Scientist: The target is a bacterial glycine–tRNA ligase, possibly just one domain of it: MAFLIDAYYEEEVKGEKRAVLKFHPRLAPIKAAIFPLVNKDGMPEIAKNIEADLRKSLKVFYDDKGAVGRRYRRQDEAGTPYCITVDTQTIEDKTVTVRERDTMEQERIAIDRLTGYLLNKLHNV

The starting design is a 75-residue minibinder: MEKFYVLKEGPIIILIAIDETKPGKKPLAKIDDPNLIKPAYKLYDLNSVEELKAKFPNYDVLEIDKEEFEELMKD

Predicted starting complex, target first:
């Protein structure tokens, strides 16, 4: 209980407050969340395949409901350190975006390198 | 007839409906930066997909159906 209180932060970003649980990534209940940008063009199927593959190594969460930004905010509030989005570029080049909770930065990572990328990030923190 | 668009540039998502048969109507856009606590809403003086692309030249533009648009508009 006290550990969760110590991880809770309200931050200011561009003049607005942000509520986030900054769990150490190895302690977070869910390590990564996976979202399709839209529920068309095969994006949900790709995202579900990524979920199934990552679940072999990590606790992950698939979400295809509501606004994408709201999905990100819910995961920040739940302490999930990484959010992955399947988008239109994914269809063309098999890459996804991975956003880090704490830095709020994102990288585009090839799907076939995703498990190794996440495991490396989780190990090195 | 309204057409519905999702625009994406990096993490930022814009949702907008445009009816090209009503050129005097300013469409309302939802600007959703997932790193902020809530989306912003703005009216734009544009009424075609060509004007939309000109206003947001760095955004990928995808036309979506009404049902998907309504789902993405939920807060």

Where does it sit?

Colleague: It spans the target's Leu37–Lys40 loop, the helix carrying Gly69 and Arg73, and strand residues around Glu16 and Met104. All structures and outcomes here come from computation, not from experiment.

Scientist: What happens with K38H and E68L?

Colleague: The pair is predicted to be tolerated, without displacing the starting design. Binder position 38 loses only fleeting contacts. In the binder's second helix, Leu68 still rests against target Val38 but lacks glutamate's hydrogen bond to the target's Asn39 backbone. The pose also changes, which complicates interpretation.

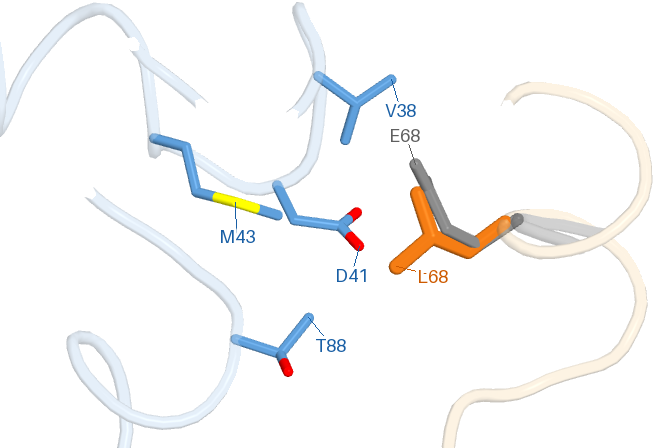
E68L near target Val38 and Asp41, with the old binder laid onto the new pose, the old side chain gray, the new orange and target residues blue. These views use one predicted model apiece and draw its polar contacts as dashes; the text follows the consensus of the predictions, so the two can differ.

Scientist: And I13L with D75T?

Colleague: That candidate is expected to be a weaker binder. The binder's Ile13, on a strand, lies against target Leu37 and Val68, and its terminal Asp75 backbone hydrogen-bonds to target Arg70. After the edits no reliable pose emerges, so the cause is unclear.

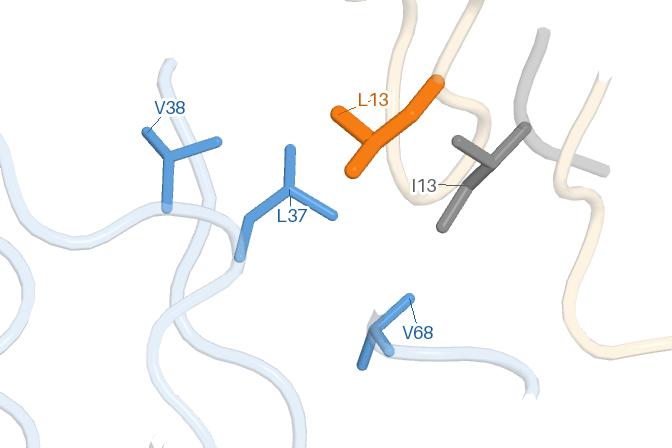
I13L beside target Leu37, Val38 and Val68.

Scientist: What about L15I and P34Q?

Colleague: They are predicted to be advantageous, giving a new running best. Neither side chain at binder position 15 steadily touches the target, and loop residue Gln34 meets target Tyr72 as proline does. Elsewhere, binder Val6 gains target Leu37 and binder Asp32 bonds to the target's Val68 backbone, so the benefit may be indirect.

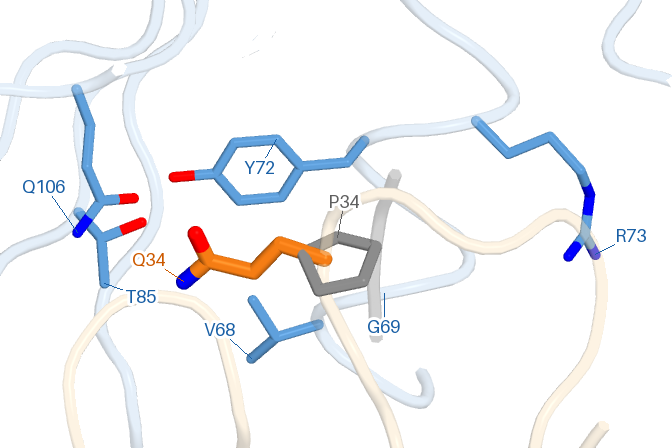
P34Q among target Val68, Tyr72 and Gln106.

Scientist: How do I37P and K38R fare?

Colleague: These loop edits are predicted to strengthen binding and are carried forward. Binder Pro37 gives up target Arg18 but keeps the backbone hydrogen bond to target Arg73. Where lysine only brushes target Glu16, Arg38 forms a salt bridge. Charge pairing and a stiffer loop may both contribute.

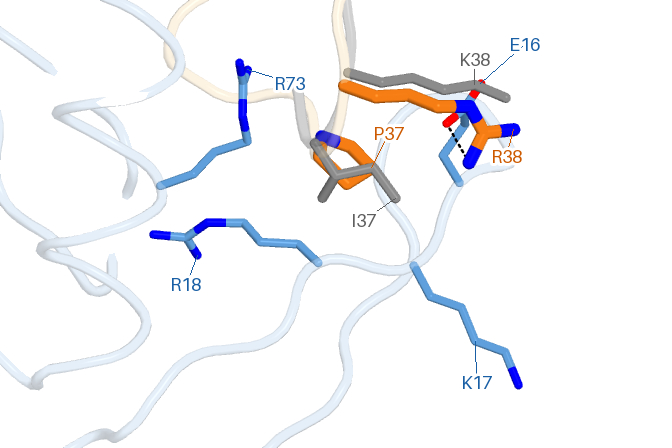
I37P and K38R beside target Glu16, Lys17 and Arg73.

Scientist: And K8Q with P11I?

Colleague: A much weaker binder is expected. On the binder's first strand, Gln8 replaces a salt bridge to target Asp87 with a hydrogen bond, while loop residue Ile11 presses closer to target Gln106. Losing the charge or proline's rigidity could matter, but the effects aren't separated.

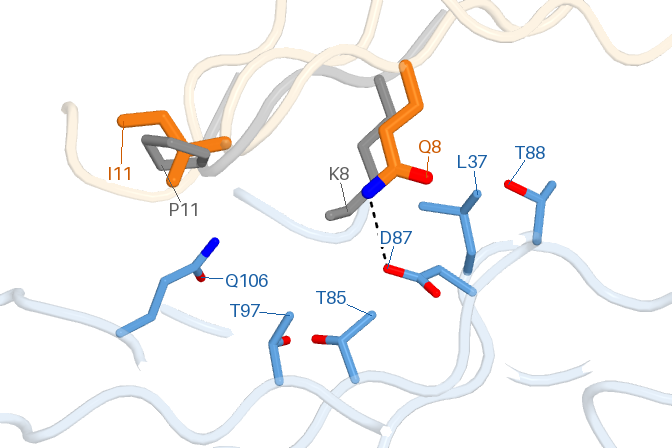
K8Q and P11I near target Leu37, Asp87 and Gln106.

Scientist: What do V6T and D33S do?

Colleague: They are predicted to be very damaging. The more polar Thr6 leaves target Leu37, and neutral Ser33 loses the salt bridge to target Lys14. Binder Asp32 also loses its bond to target Gly69, suggesting that the disturbance spreads.

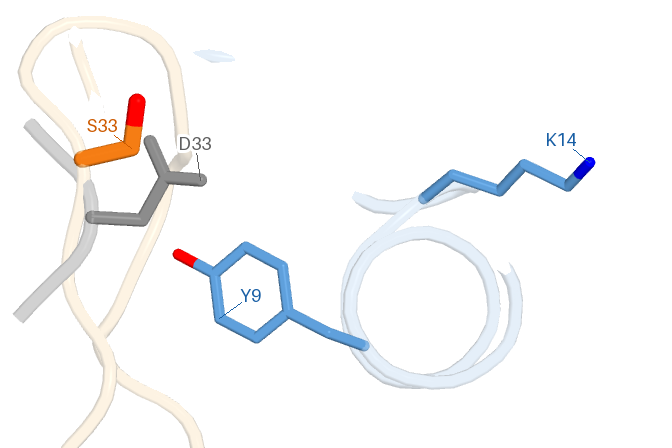
D33S near target Tyr9 and Lys14.

Scientist: How about L36K and I64F?

Colleague: Binding is predicted to weaken sharply. Binder Leu36 nestles against target Val13 and Lys14. Lysine instead pairs with target Glu16, and binder Arg38 loses that salt bridge, perhaps through competition. Phe64 adds packing against target Val38 and Lys40 without rescuing the candidate.

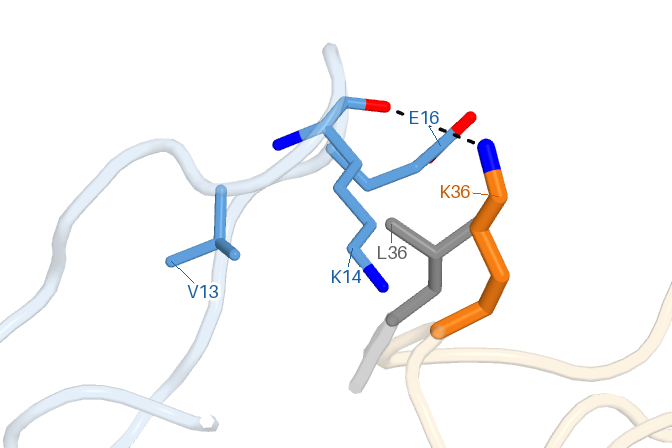
L36K beside target Val13, Lys14 and Glu16.

Scientist: And K8Q, I13V and D60K together?

Colleague: This candidate is expected to be a stronger binder and becomes the running best. Gln8 again hydrogen-bonds to target Asp87, and the smaller binder Val13 only grazes target Leu37. On the binder's fifth strand, reversing the charge lets Lys60 form a salt bridge with target Glu92, a plausible but unisolated source of the gain. Evidently K8Q can belong to an improved design.

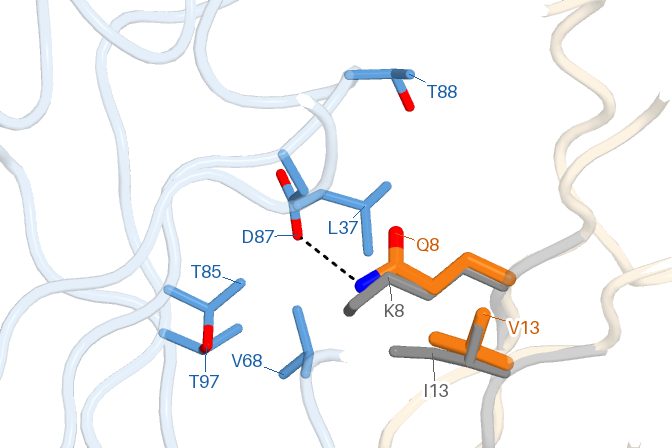
K8Q and I13V near target Leu37, Val68 and Asp87.

Scientist: What follows from D32G and P39K?

Colleague: The prediction is that they are severely damaging. Glycine has no side chain to replace binder Asp32's salt bridge with target Arg73 or its bond to the target's Gly69 backbone. Lys39 loses proline's faint contact, and binder Asn35 loses its hydrogen bonds. Both edits may also loosen the backbone.

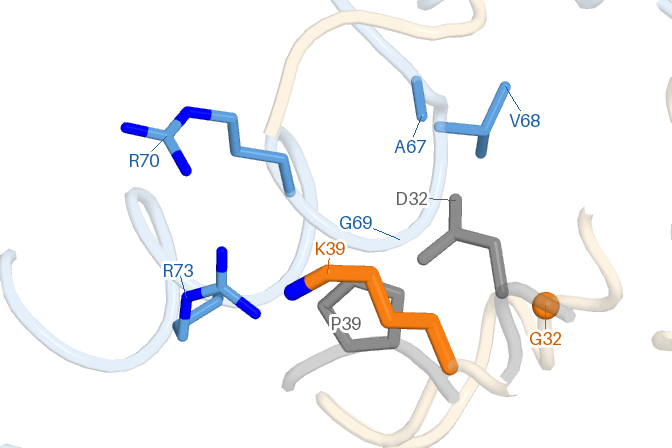
D32G and P39K near target Gly69 and Arg73.

Scientist: And D32M with L36M?

Colleague: They are predicted to weaken binding greatly. No dependable pose remains to inspect. Methionine cannot supply aspartate's charge opposite target Arg73, though disturbing binder Leu36's fit against target Val13 and Lys14 might also count.

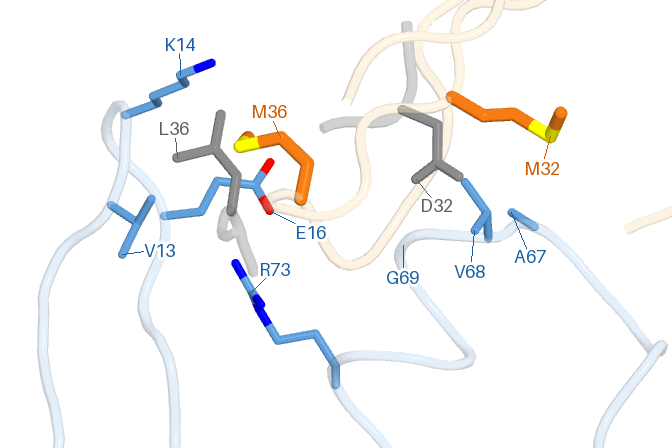
L36M and D32M near target Val13, Lys14, Gly69 and Arg73.

Scientist: What about V6M, E63Q and I64F?

Colleague: That candidate is expected to be a far weaker binder. Met6 reaches target Leu37 as well as Val38, and Phe64 leans on target Val38 and Lys40. However, binder position 63 loses its backbone bond to that lysine, and binder Glu68 leaves target Val38. The added bulk may displace neighbours.

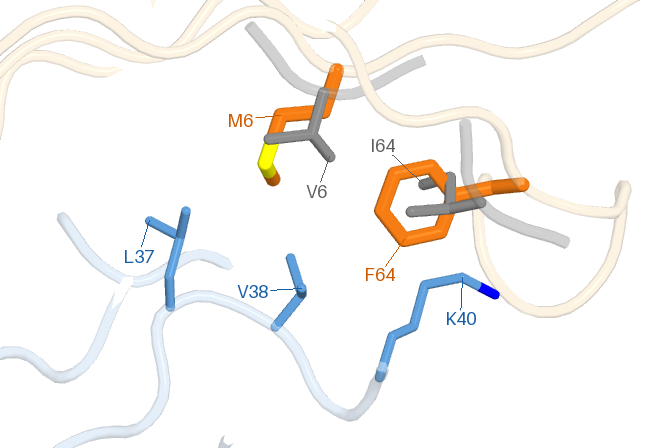
V6M and I64F beside target Leu37, Val38 and Lys40.

Scientist: How do I64L and D75N compare?

Colleague: They are predicted to be tolerated, but aren't kept. Both loop positions stay marginal, 64 near target Val38 and Lys40, and 75 near target Arg70. Binder Glu68 trades its bond to target Asn39 for a salt bridge with target Lys40, possibly an even exchange.

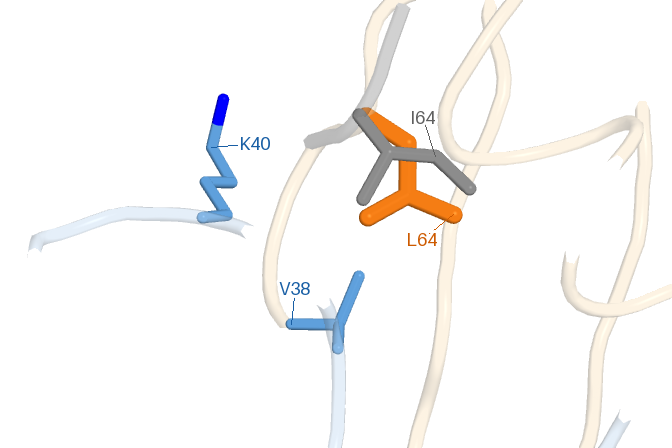
I64L beside target Val38 and Lys40.

Scientist: And Q34L with P37R?

Colleague: Together they are predicted to be highly damaging. Leu34 keeps target Tyr72 and adds Val68, but cannot make the hydrogen bond that glutamine now offers target Gln106. Arg37 leaves target Glu16 and lies against target Lys17 and Arg73, where like charges may repel.

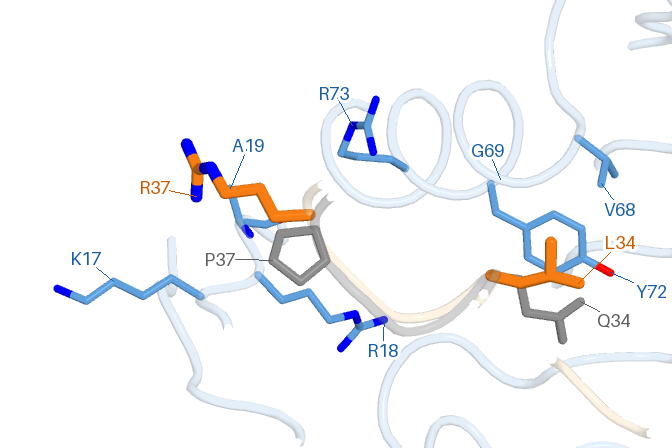
P37R and Q34L near target Lys17, Tyr72 and Arg73.

Scientist: What do E71S and D75Q give?

Colleague: A weaker binder is expected. From the binder's second helix, Glu71 hydrogen-bonds to the target's Gly66 backbone, and serine seems too short to do so. Gln75 gains a backbone bond to target Arg70, apparently not enough to compensate.

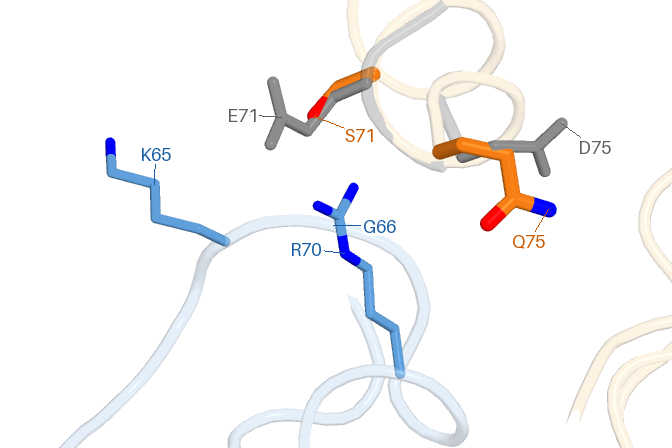
E71S and D75Q near target Lys65, Gly66 and Arg70.

Scientist: And L72V with K74G?

Colleague: Predicted binding is essentially unchanged, so the running best stands. Binder Val72 settles against target Ala67, which leucine only skims, and Gly74 drops a glancing contact with target Arg70. These side chains seem to contribute little.

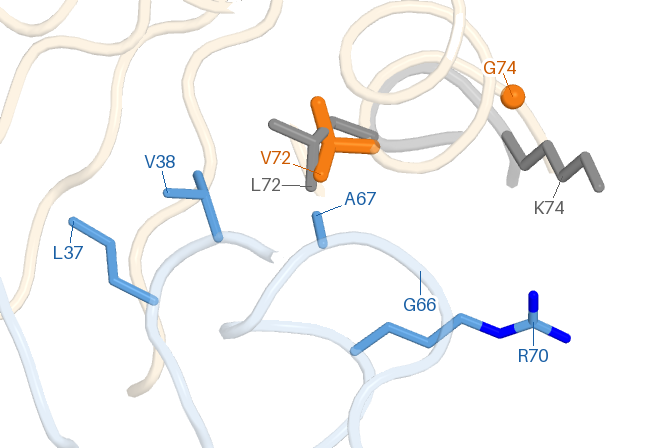
L72V and K74G near target Ala67 and Arg70.

Scientist: How about V6M, Q8S and P11N?

Colleague: These are predicted to weaken binding substantially. Short Ser8 loses glutamine's hydrogen bond to target Asp87 and most of its contact with target Leu37, which may explain the drop. Met6 again reaches that leucine, while Asn11, like proline, hardly meets target Gln106.

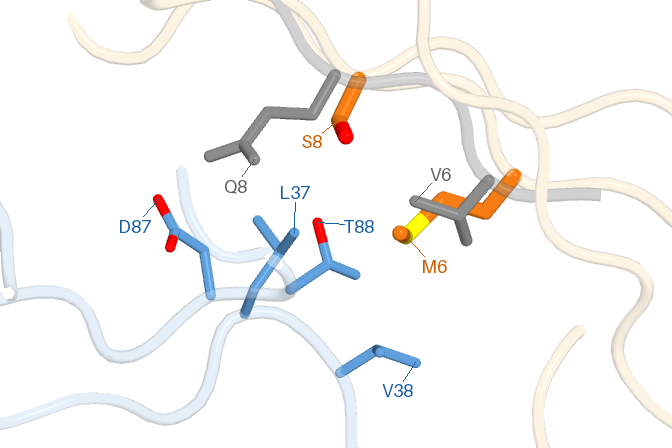
Q8S and V6M near target Leu37, Val38 and Asp87.

Scientist: What happens with N35S and E63L?

Colleague: The pair is predicted to be damaging. Binder Asn35 hydrogen-bonds to target Arg99 and the target's Met104 backbone, a span serine apparently cannot cover. Leu63 loses the backbone bond to target Lys40, and binder Asp32's salt bridge goes too.

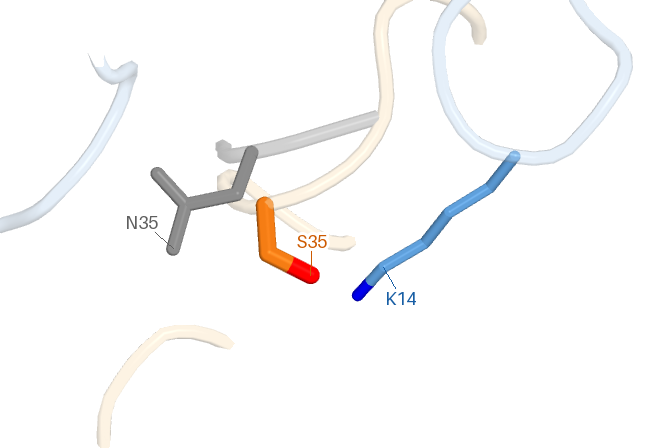
N35S near target Lys14, with the old binder laid onto the new pose.

Scientist: And V13L with N35Y?

Colleague: This candidate is expected to be a much weaker binder. Leu13 makes fuller contact than valine with target Leu37 and Val68. Tyr35 lies against target Lys14 and Met104 but lacks asparagine's hydrogen bonds, suggesting that packing is a poor substitute.

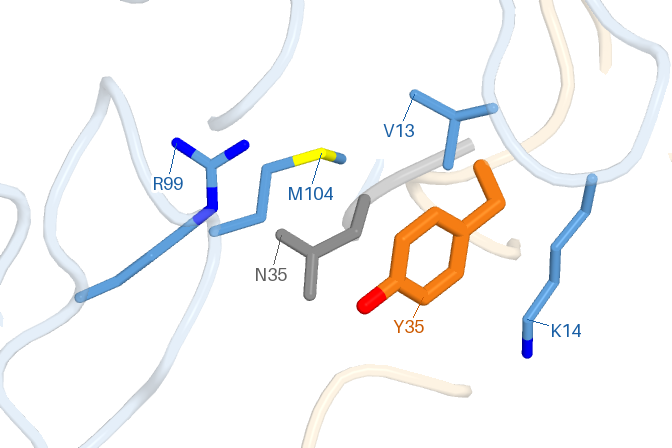
N35Y among target Lys14, Arg99 and Met104.

Scientist: What about E68D and L72M?

Colleague: They are predicted to be tolerated, with no gain. The shorter Asp68 loses the bond to target Asn39, while Met72, on the same binder helix, fits more closely against target Val38 and Ala67. The changes may offset each other.

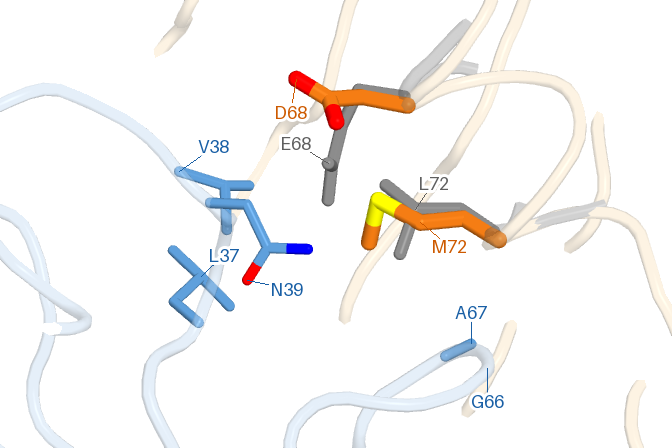
L72M and E68D near target Val38, Asn39 and Ala67.

Scientist: Which design is best overall?

Colleague: The one carrying K8Q, I13V, L15I, P34Q, I37P, K38R and D60K. It is expected to be a far stronger binder than the start, and its interface is modelled with confidence: MEKFYVLQEGPIVIIIAIDETKPGKKPLAKIDDQNLPRPAYKLYDLNSVEELKAKFPNYKVLEIDKEEFEELMKD

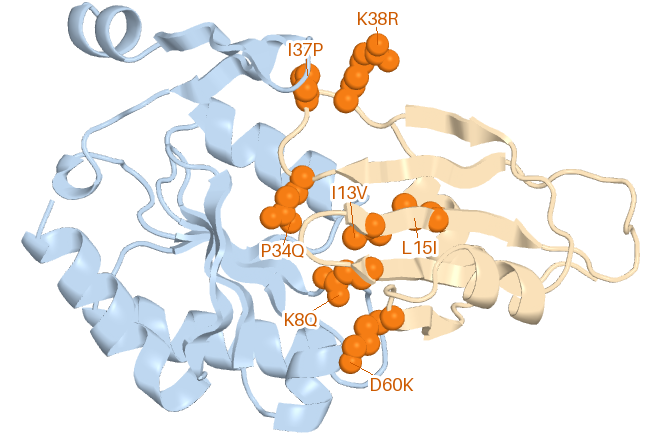
The final complex, with the target pale blue, the binder pale orange and side chains that differ from the start as orange spheres.

Scientist: So what does this target want from a binder?

Colleague: The edits come in groups, so individual preferences are inferences. The predictions favor an interface centred on binder positions 32 to 38. That means an aspartate at 32 for target Arg73 and Gly69, glutamine at 34 for target Tyr72 and Gln106, and asparagine at 35 for target Arg99 and Met104. Leucine at 36 covers target Val13, and proline at 37 precedes an arginine that pairs with target Glu16.

Around that stretch, they favor a long polar side chain at 8 for target Asp87, a positive one at 60 for target Glu92, and glutamate at 71 for target Gly66, with compact valines at 6 and 13. Binder positions 68, 72 and 74 look more forgiving. The predictions argue against trading central hydrogen bonds for hydrophobic contact, putting positive charge at 36 or 37, or adding bulk at 6 or 64.